The target is a START-like domain-containing protein from Flavobacteriales.

Target sequence: MMDRVEFQVEVPIQASKGSIFTRLNNPSGLSEWFADDVNIKKDVFTFFWDGSEESARLVTQKREEFVKFRWMEHEEEGAKTFFEMRIKIDPLTGDTALLVTDFAEEDEVEEATLLWEKQLKDLKRVLGG

Starting nanobody, numbered sequentially along the chain: QVQLQESGGGLVQAGGSLRLSCAASGSSIRRFTLGWYRQAPGKLRELVAAISKRGSTNYADSVKGRFTISRDNAKNTVYLQMNSLKAEDTAVYYCNAQGRLGAGQLQYWGQGTQVTVSS

The two are predicted to dock like this:
Amino acid sequence: MMDRVEFQVEVPIQASKGSIFTRLNNPSGLSEWFADDVNIKKDVFTFFWDGSEESARLVTQKREEFVKFRWMEHEEEGAKTFFEMRIKIDPLTGDTALLVTDFAEEDEVEEATLLWEKQLKDLKRVLGG
Amino acid sequence: QVQLQESGGGLVQAGGSLRLSCAASGSSIRRFTLGWYRQAPGKLRELVAAISKRGSTNYADSVKGRFTISRDNAKNTVYLQMNSLKAEDTAVYYCNAQGRLGAGQLQYWGQGTQVTVSS
Repeated sequence: MMDRVEFQVEVPIQASKGSIFTRLNNPSGLSEWFADDVNIKKDVFTFFWDGSEESARLVTQKREEFVKFRWMEHEEEGAKTFFEMRIKIDPLTGDTALLVTDFAEEDEVEEATLLWEKQLKDLKRVLGG
Repeated sequence: QVQLQESGGGLVQAGGSLRLSCAASGSSIRRFTLGWYRQAPGKLRELVAAISKRGSTNYADSVKGRFTISRDNAKNTVYLQMNSLKAEDTAVYYCNAQGRLGAGQLQYWGQGTQVTVSS
């Protein structure tokens, strides 16, 4: 199945934009929560999990706002999918949240959402809540 | 959640052949890298063969040229054709599926099937 649909996961995070952003945009920060180890070569991040690895290109980012990646597997397929982590601030309350945008096959979206929620729980723990 | 069930193991004479099957249920195998591992008594589990989502294969040196991994996504099944079997191929063979979904890593193992090669 090559057709993927966009979906989003949003979680509140009680932390500053700067603290969140530094956990999204570099190997050291991502290795605290997203993967067991992370290496970078040019604009390609390689994530390691228990003997497996996956690579993604950092497509674009904006300081303290978002990072956008594309899995190399998807790029090799010619897909225009991505995963994006975007920091949101409620203009009235000042509350901070992280909005994840990702793509998956329609019948996989529910499981993908749960897996993102699990990973984001680890990010919240690293940031103190 | 994926469940993996191996079949096709048994007793075979050296020089013979067996074909192992691993049937998956609960999700399509098309999103997984599939593999066969084996473990002999008193030894560590080792990779025998793997096949990527796109069909690229990798083999342990000890089985190269004798074993062939294949996948049939329509039947949700991965196979290991084992030819020219040797006594050292005696082991429990495990099916493995590995993949990524969203931010998560997924890994599943079968319960194993015994292959015994007699001289």

Every structure and outcome here comes from computation, and no affinity has been measured.

## Mutant 1: L106F, Y108H

In the binder's CDR3, L106 brushes target E111 and L115, and Y108 grazes E111. What happens when they become phenylalanine and histidine?

Prediction: Affinity is lower, and the starting sequence remains the working design. The mutant has no reliable pose, and such light original contacts do not explain the loss.

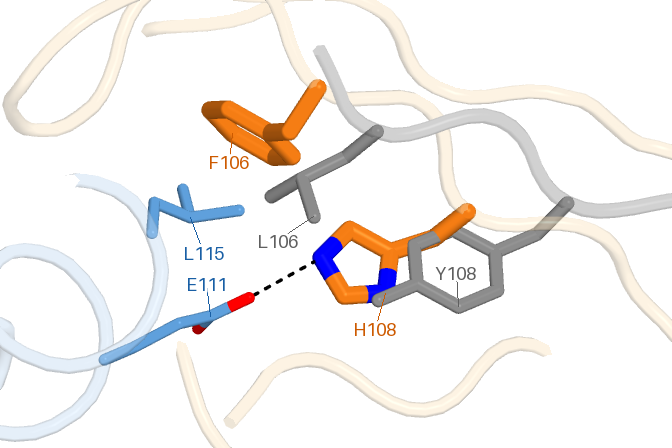
L106F and Y108H near target E111 and L115, with old side chains gray, new ones orange and target residues blue. The close-ups each come from a single predicted structure, whose polar contacts are dashed; the text follows the consensus of the predictions, so the two can differ.

## Mutant 2: Q98H, G99R, Q105F

In CDR3, Q98 skims target S52, G99 has no steady partner, and Q105 rests on target W49 while hydrogen bonding to S52. How do histidine, arginine and phenylalanine compare?

Prediction: Affinity is higher, and all three substitutions enter the working design. H98 packs against S52, R99 forms a salt bridge with target E108, and F105 lies against W49 and S52. Charge pairing and aromatic packing are both plausible contributors, but their effects cannot be separated.

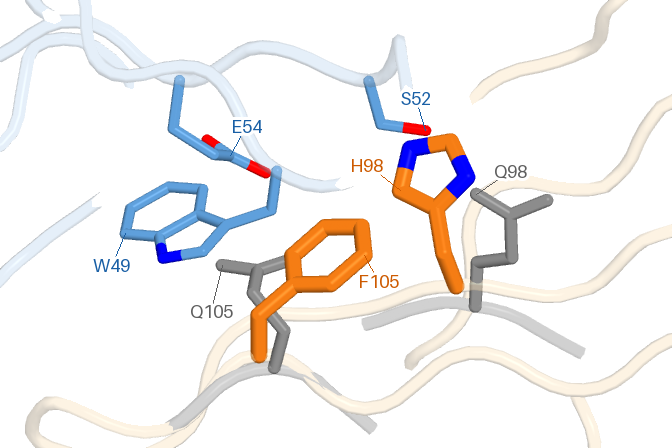
Q105F and Q98H beside target W49, S52 and E54.

## Mutant 3: R100Q

Binder R100, in CDR3, leans on target W71 and forms a salt bridge with E73. Can neutral glutamine take its place?

Prediction: The mutant has lower affinity, so R100 stays. Q100 still packs against target W71 and also meets E54, but the salt bridge is gone. This suggests that the acidic surroundings reward arginine's charge as well as its packing.

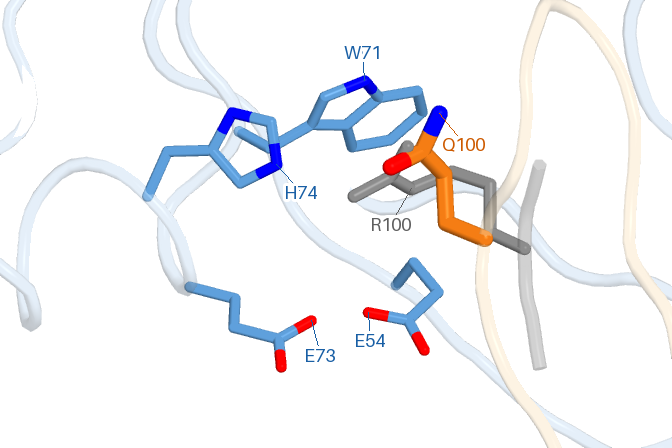
R100Q among target E54, W71, E73 and H74.

## Mutant 4: R31E, R99Y

R31, in the binder's CDR1, forms salt bridges with target E105, D107 and E108, and R99 also pairs with E108. What follows from glutamate at 31 and tyrosine at 99?

Prediction: Affinity is much lower, and both arginines are retained. No dependable complex emerges. The pair removes positive charge and adds negative charge beside an acidic loop, so repulsion is a likely contributor.

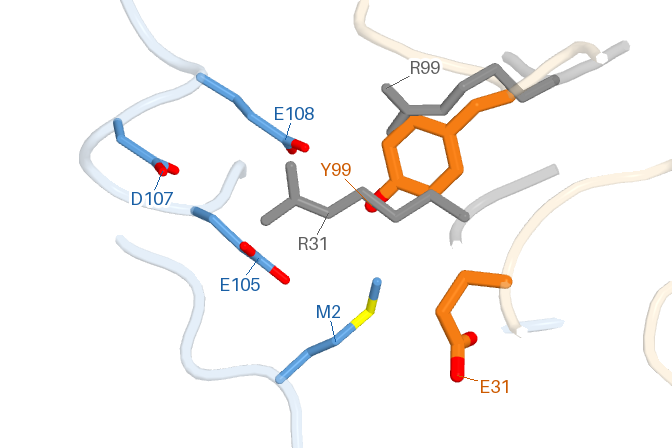
R31E and R99Y with target M2, E105, D107 and E108.

## Mutant 5: H98N, L101V, F105L

Within CDR3, H98 sits against target S52, F105 against W49 and S52, and L101 along the helix bearing E108, E111, A112 and L115. How does the binder respond to smaller side chains at all three sites?

Prediction: Far lower affinity leaves the working design unchanged. The binder's placement becomes uncertain. Shrinking these residues together may leave gaps against both the target's strand and its helix, though no single substitution can be blamed.

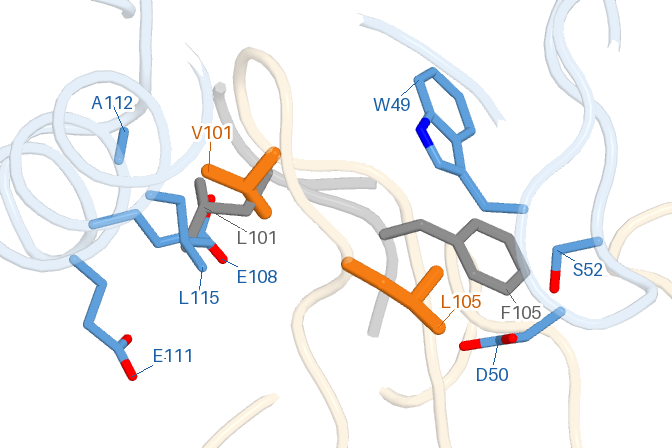
L101V and F105L with target W49, S52, E108, E111, A112 and L115.

## Mutant 6: G104V

G104, in the binder's CDR3, makes only glancing contact with target L115. What does a branched, nonpolar side chain do here?

Prediction: It gives higher affinity, and V104 joins the working design. The valine packs against target L115 and W116, probably covering hydrophobic surface that glycine cannot reach. Its neighbours adjust too: binder A103 leaves target Q119 for W71 and F83, and binder R100 adds a salt bridge with E54.

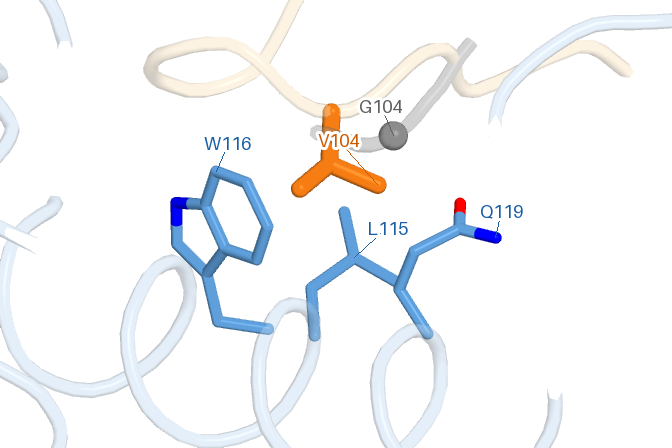
G104V beside target L115, W116 and Q119.

## Mutant 7: H98F, R100Y, V104T

Binder H98 now hydrogen bonds to target S52, R100 pairs with E54 and E73 while resting on W71, and V104 contacts L115 and W116. Do phenylalanine, tyrosine and threonine suit these sites?

Prediction: Affinity is far lower, and none is adopted. There is no trustworthy pose to inspect. Phenylalanine cannot make the hydrogen bond, tyrosine cannot make the salt bridges, and threonine brings a hydroxyl to a nonpolar patch. Any of these could matter.

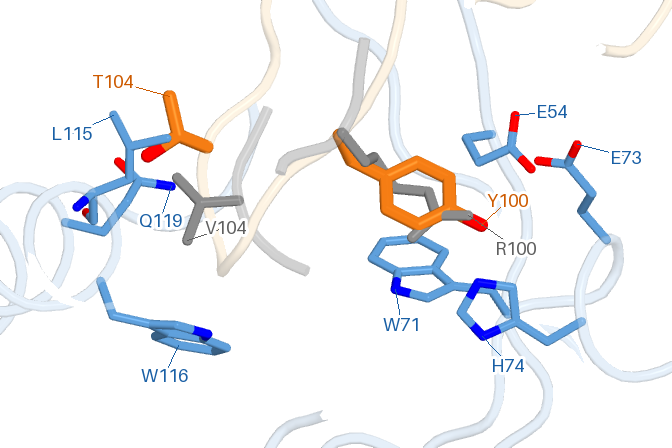
R100Y and V104T with target E54, W71, E73, H74, L115 and W116.

## Mutant 8: G102A

The binder's G102, in CDR3, lightly touches target W71, D102, F103 and A104. What is the effect of adding a methyl group?

Prediction: Affinity comes out lower, so glycine stays. A102 packs against target A112 and W116, but binder A103 shifts toward F34 and Q119, losing W71, F83 and its backbone hydrogen bond to target D102. The methyl seems to gain its contacts by displacing the loop.

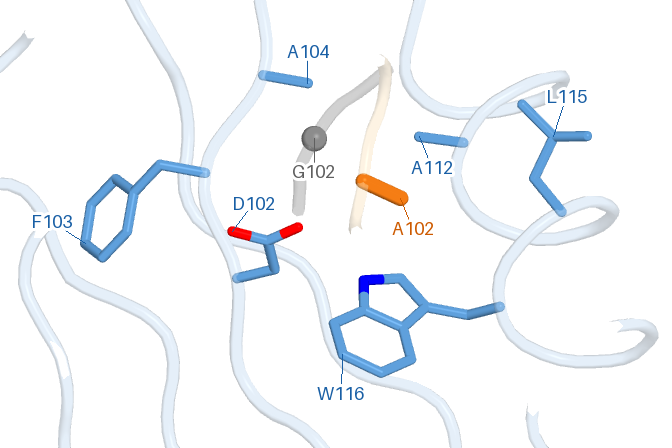
G102A among target D102, F103, A104, A112, L115 and W116.

## Mutant 9: R31Y, R100K, F105I

Binder R31 pairs with the target's acidic loop, R100 with E54 and E73, and F105 rests on W49 and S52. How do tyrosine, lysine and isoleucine fare in their places?

Prediction: The combination has much lower affinity and is set aside. It yields no convincing binding arrangement. Lysine preserves the charge at 100, but its merit cannot be judged while the charge at 31 and the ring at 105 are also removed.

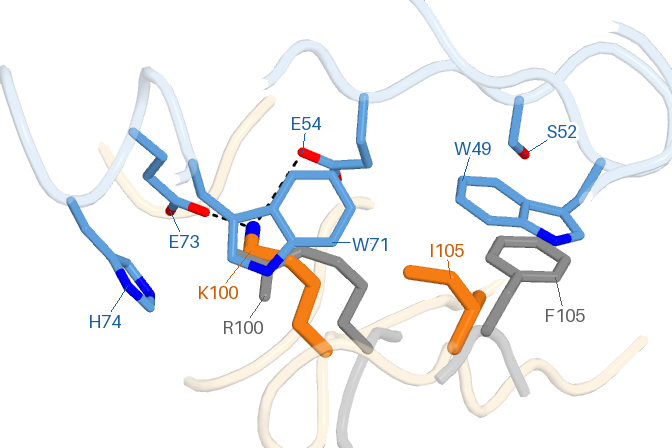
R100K and F105I with target W49, S52, E54, W71, E73 and H74.

## Mutant 10: R30Y, R31Q, G102P

In the binder's CDR1, R30 has no lasting target contact, while R31 engages E105, D107 and E108. Binder G102 lies lightly against target W71 and residues 102 to 104. What comes of tyrosine, glutamine and proline here?

Prediction: Much lower affinity results, and the working design stands. The model cannot place this binder with confidence. Glutamine gives up the salt bridges, and proline may restrict a loop that relies on glycine's flexibility.

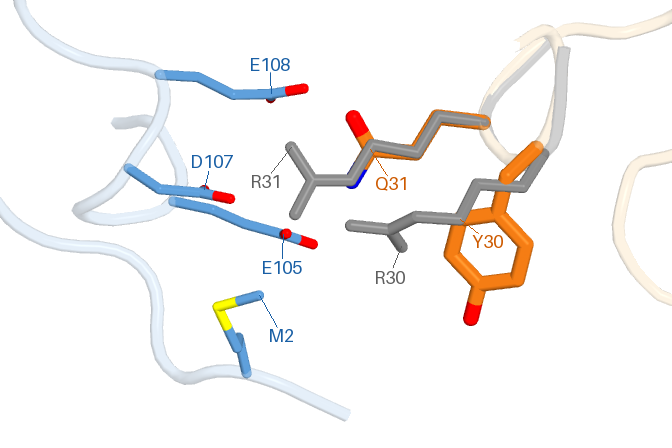
R31Q and R30Y, laid onto the earlier design's pose, near target M2, E105, D107 and E108.

## Mutant 11: V104G, F105Q

Binder V104 contacts target L115 and W116, and F105 contacts W49 and S52. What if both return to their starting identities?

Prediction: Affinity is lower, so V104 and F105 remain. G104 only skims L115, Q105 keeps just the W49 contact, and binder A103 withdraws from target W71 and F83. This largely reverses the shift seen with G104V, supporting the idea that valine helps seat the loop.

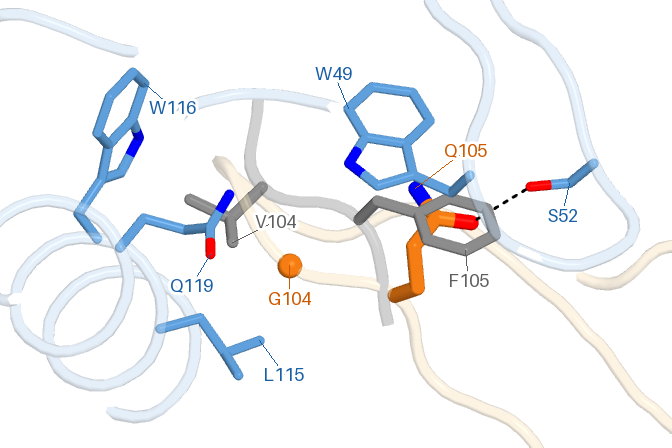
F105Q and V104G with target W49, S52, L115, W116 and Q119.

## Mutant 12: R54H, G102A, A103V

R54, in the binder's CDR2, grazes target E77, and G102 brushes W71 and its surroundings. Binder A103 nestles among target W71, F83 and W116, its backbone hydrogen bonded to D102. How do histidine, alanine and valine work together?

Prediction: They give lower affinity and are not kept. H54 hydrogen bonds to target E77, A102 meets A112 and W116, and V103 contacts F34, W116 and Q119. G102A alone produces a similar displacement, so valine need not be the cause.

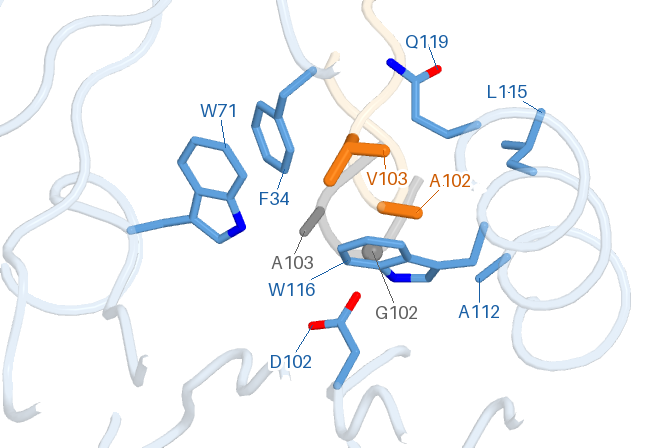
A103V and G102A with target F34, W71, D102, A112, L115, W116 and Q119.

## Mutant 13: R31Y, Q107K

Binder R31 forms salt bridges with target E105, D107 and E108, while Q107 in CDR3 touches and hydrogen bonds to D50. What happens with tyrosine at 31 and lysine at 107?

Prediction: Affinity is far lower, and both original residues stay. No credible pose is found. Lysine could in principle pair with D50, but the combination does not offset whatever is lost. Every mutant lacking R31 so far fares badly, pointing to its salt bridges, although it is never changed alone.

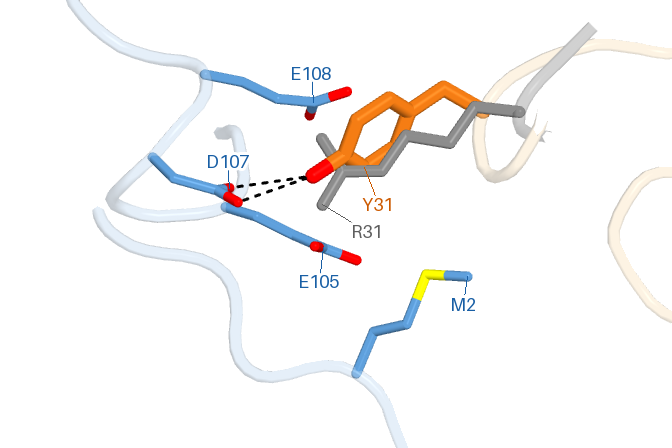
R31Y facing target M2, E105, D107 and E108.

## Mutant 14: N58D, L101I

N58, in the binder's CDR2, makes no persistent target contact, and L101 lies along target E108, E111, A112 and L115. How do aspartate and isoleucine affect the complex?

Prediction: Higher affinity brings both into the working design. D58 still has no steady partner, and I101 keeps the helix contacts apart from E108. In the binder's framework, Y37 gains a hydrogen bond to the backbone of target G51, and R45 gains a salt bridge with D50. The binder may be seated differently, but the substituted residues' own contacts do not explain the gain.

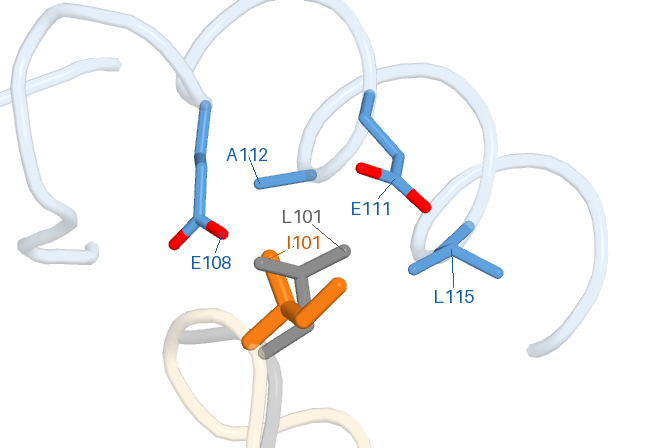
L101I beside target E108, E111, A112 and L115.

## Mutant 15: K53H, A103L, F105T

K53, in the binder's CDR2, just reaches target E105. Binder A103 sits among target W71, F83 and W116, and F105 rests on W49 and S52. What do histidine, leucine and threonine bring?

Prediction: Affinity is much lower, and the working design is unchanged. The pose is unresolved. Leucine may crowd the aromatic pocket and threonine may cover W49 poorly, but neither is tested alone.

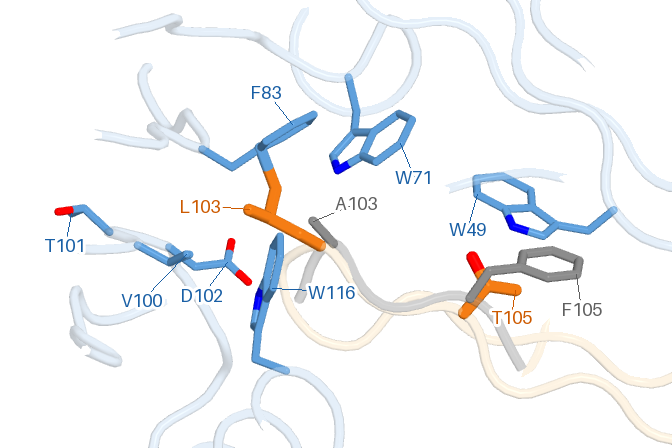
A103L and F105T with target W49, W71, F83, D102 and W116.

## What the target favors

The best design is mutant 14, carrying N58D, Q98H, G99R, L101I, G104V and Q105F. Its predicted affinity is far higher than that of the starting nanobody, with moderate confidence in the modelled interface.

Final sequence: QVQLQESGGGLVQAGGSLRLSCAASGSSIRRFTLGWYRQAPGKLRELVAAISKRGSTDYADSVKGRFTISRDNAKNTVYLQMNSLKAEDTAVYYCNAHRRIGAVFLQYWGQGTQVTVSS

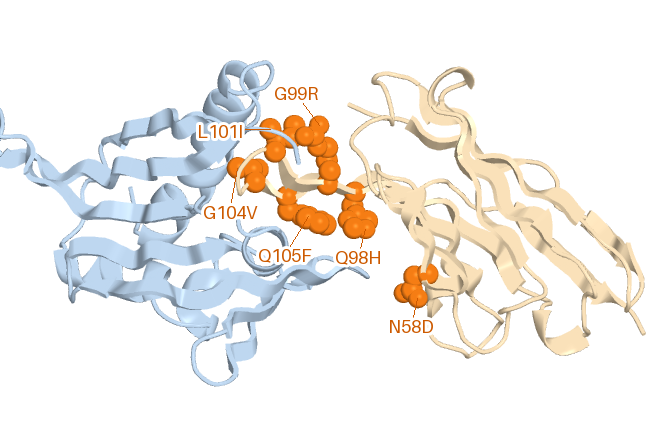
The whole final complex, with the target pale blue, the binder pale orange and side chains that differ from the start as orange spheres.

The predictions favor arginines facing the target's acidic patches: binder R31 against E105, D107 and E108, R99 against E108, and R100 against E54 and E73. The case is clearest at 100, where a single substitution tests it.

They also favor a closely fitted, nonpolar CDR3 tip. Binder position 101 takes isoleucine or leucine against the target's helix, and 102 prefers glycine. A small alanine at 103 fits among target W71, F83 and W116, valine at 104 covers L115 and W116, and an aromatic ring at 105 rests on W49. Binder Y37, R45, Q107 and W109 complete the interface around target D50 to S52.

The changes to avoid, on these predictions, are removing positive charge from the acidic patches, enlarging residue 102, and stripping nonpolar bulk from 104 and 105. Larger residues at 103 also look unpromising, though they appear only alongside other substitutions.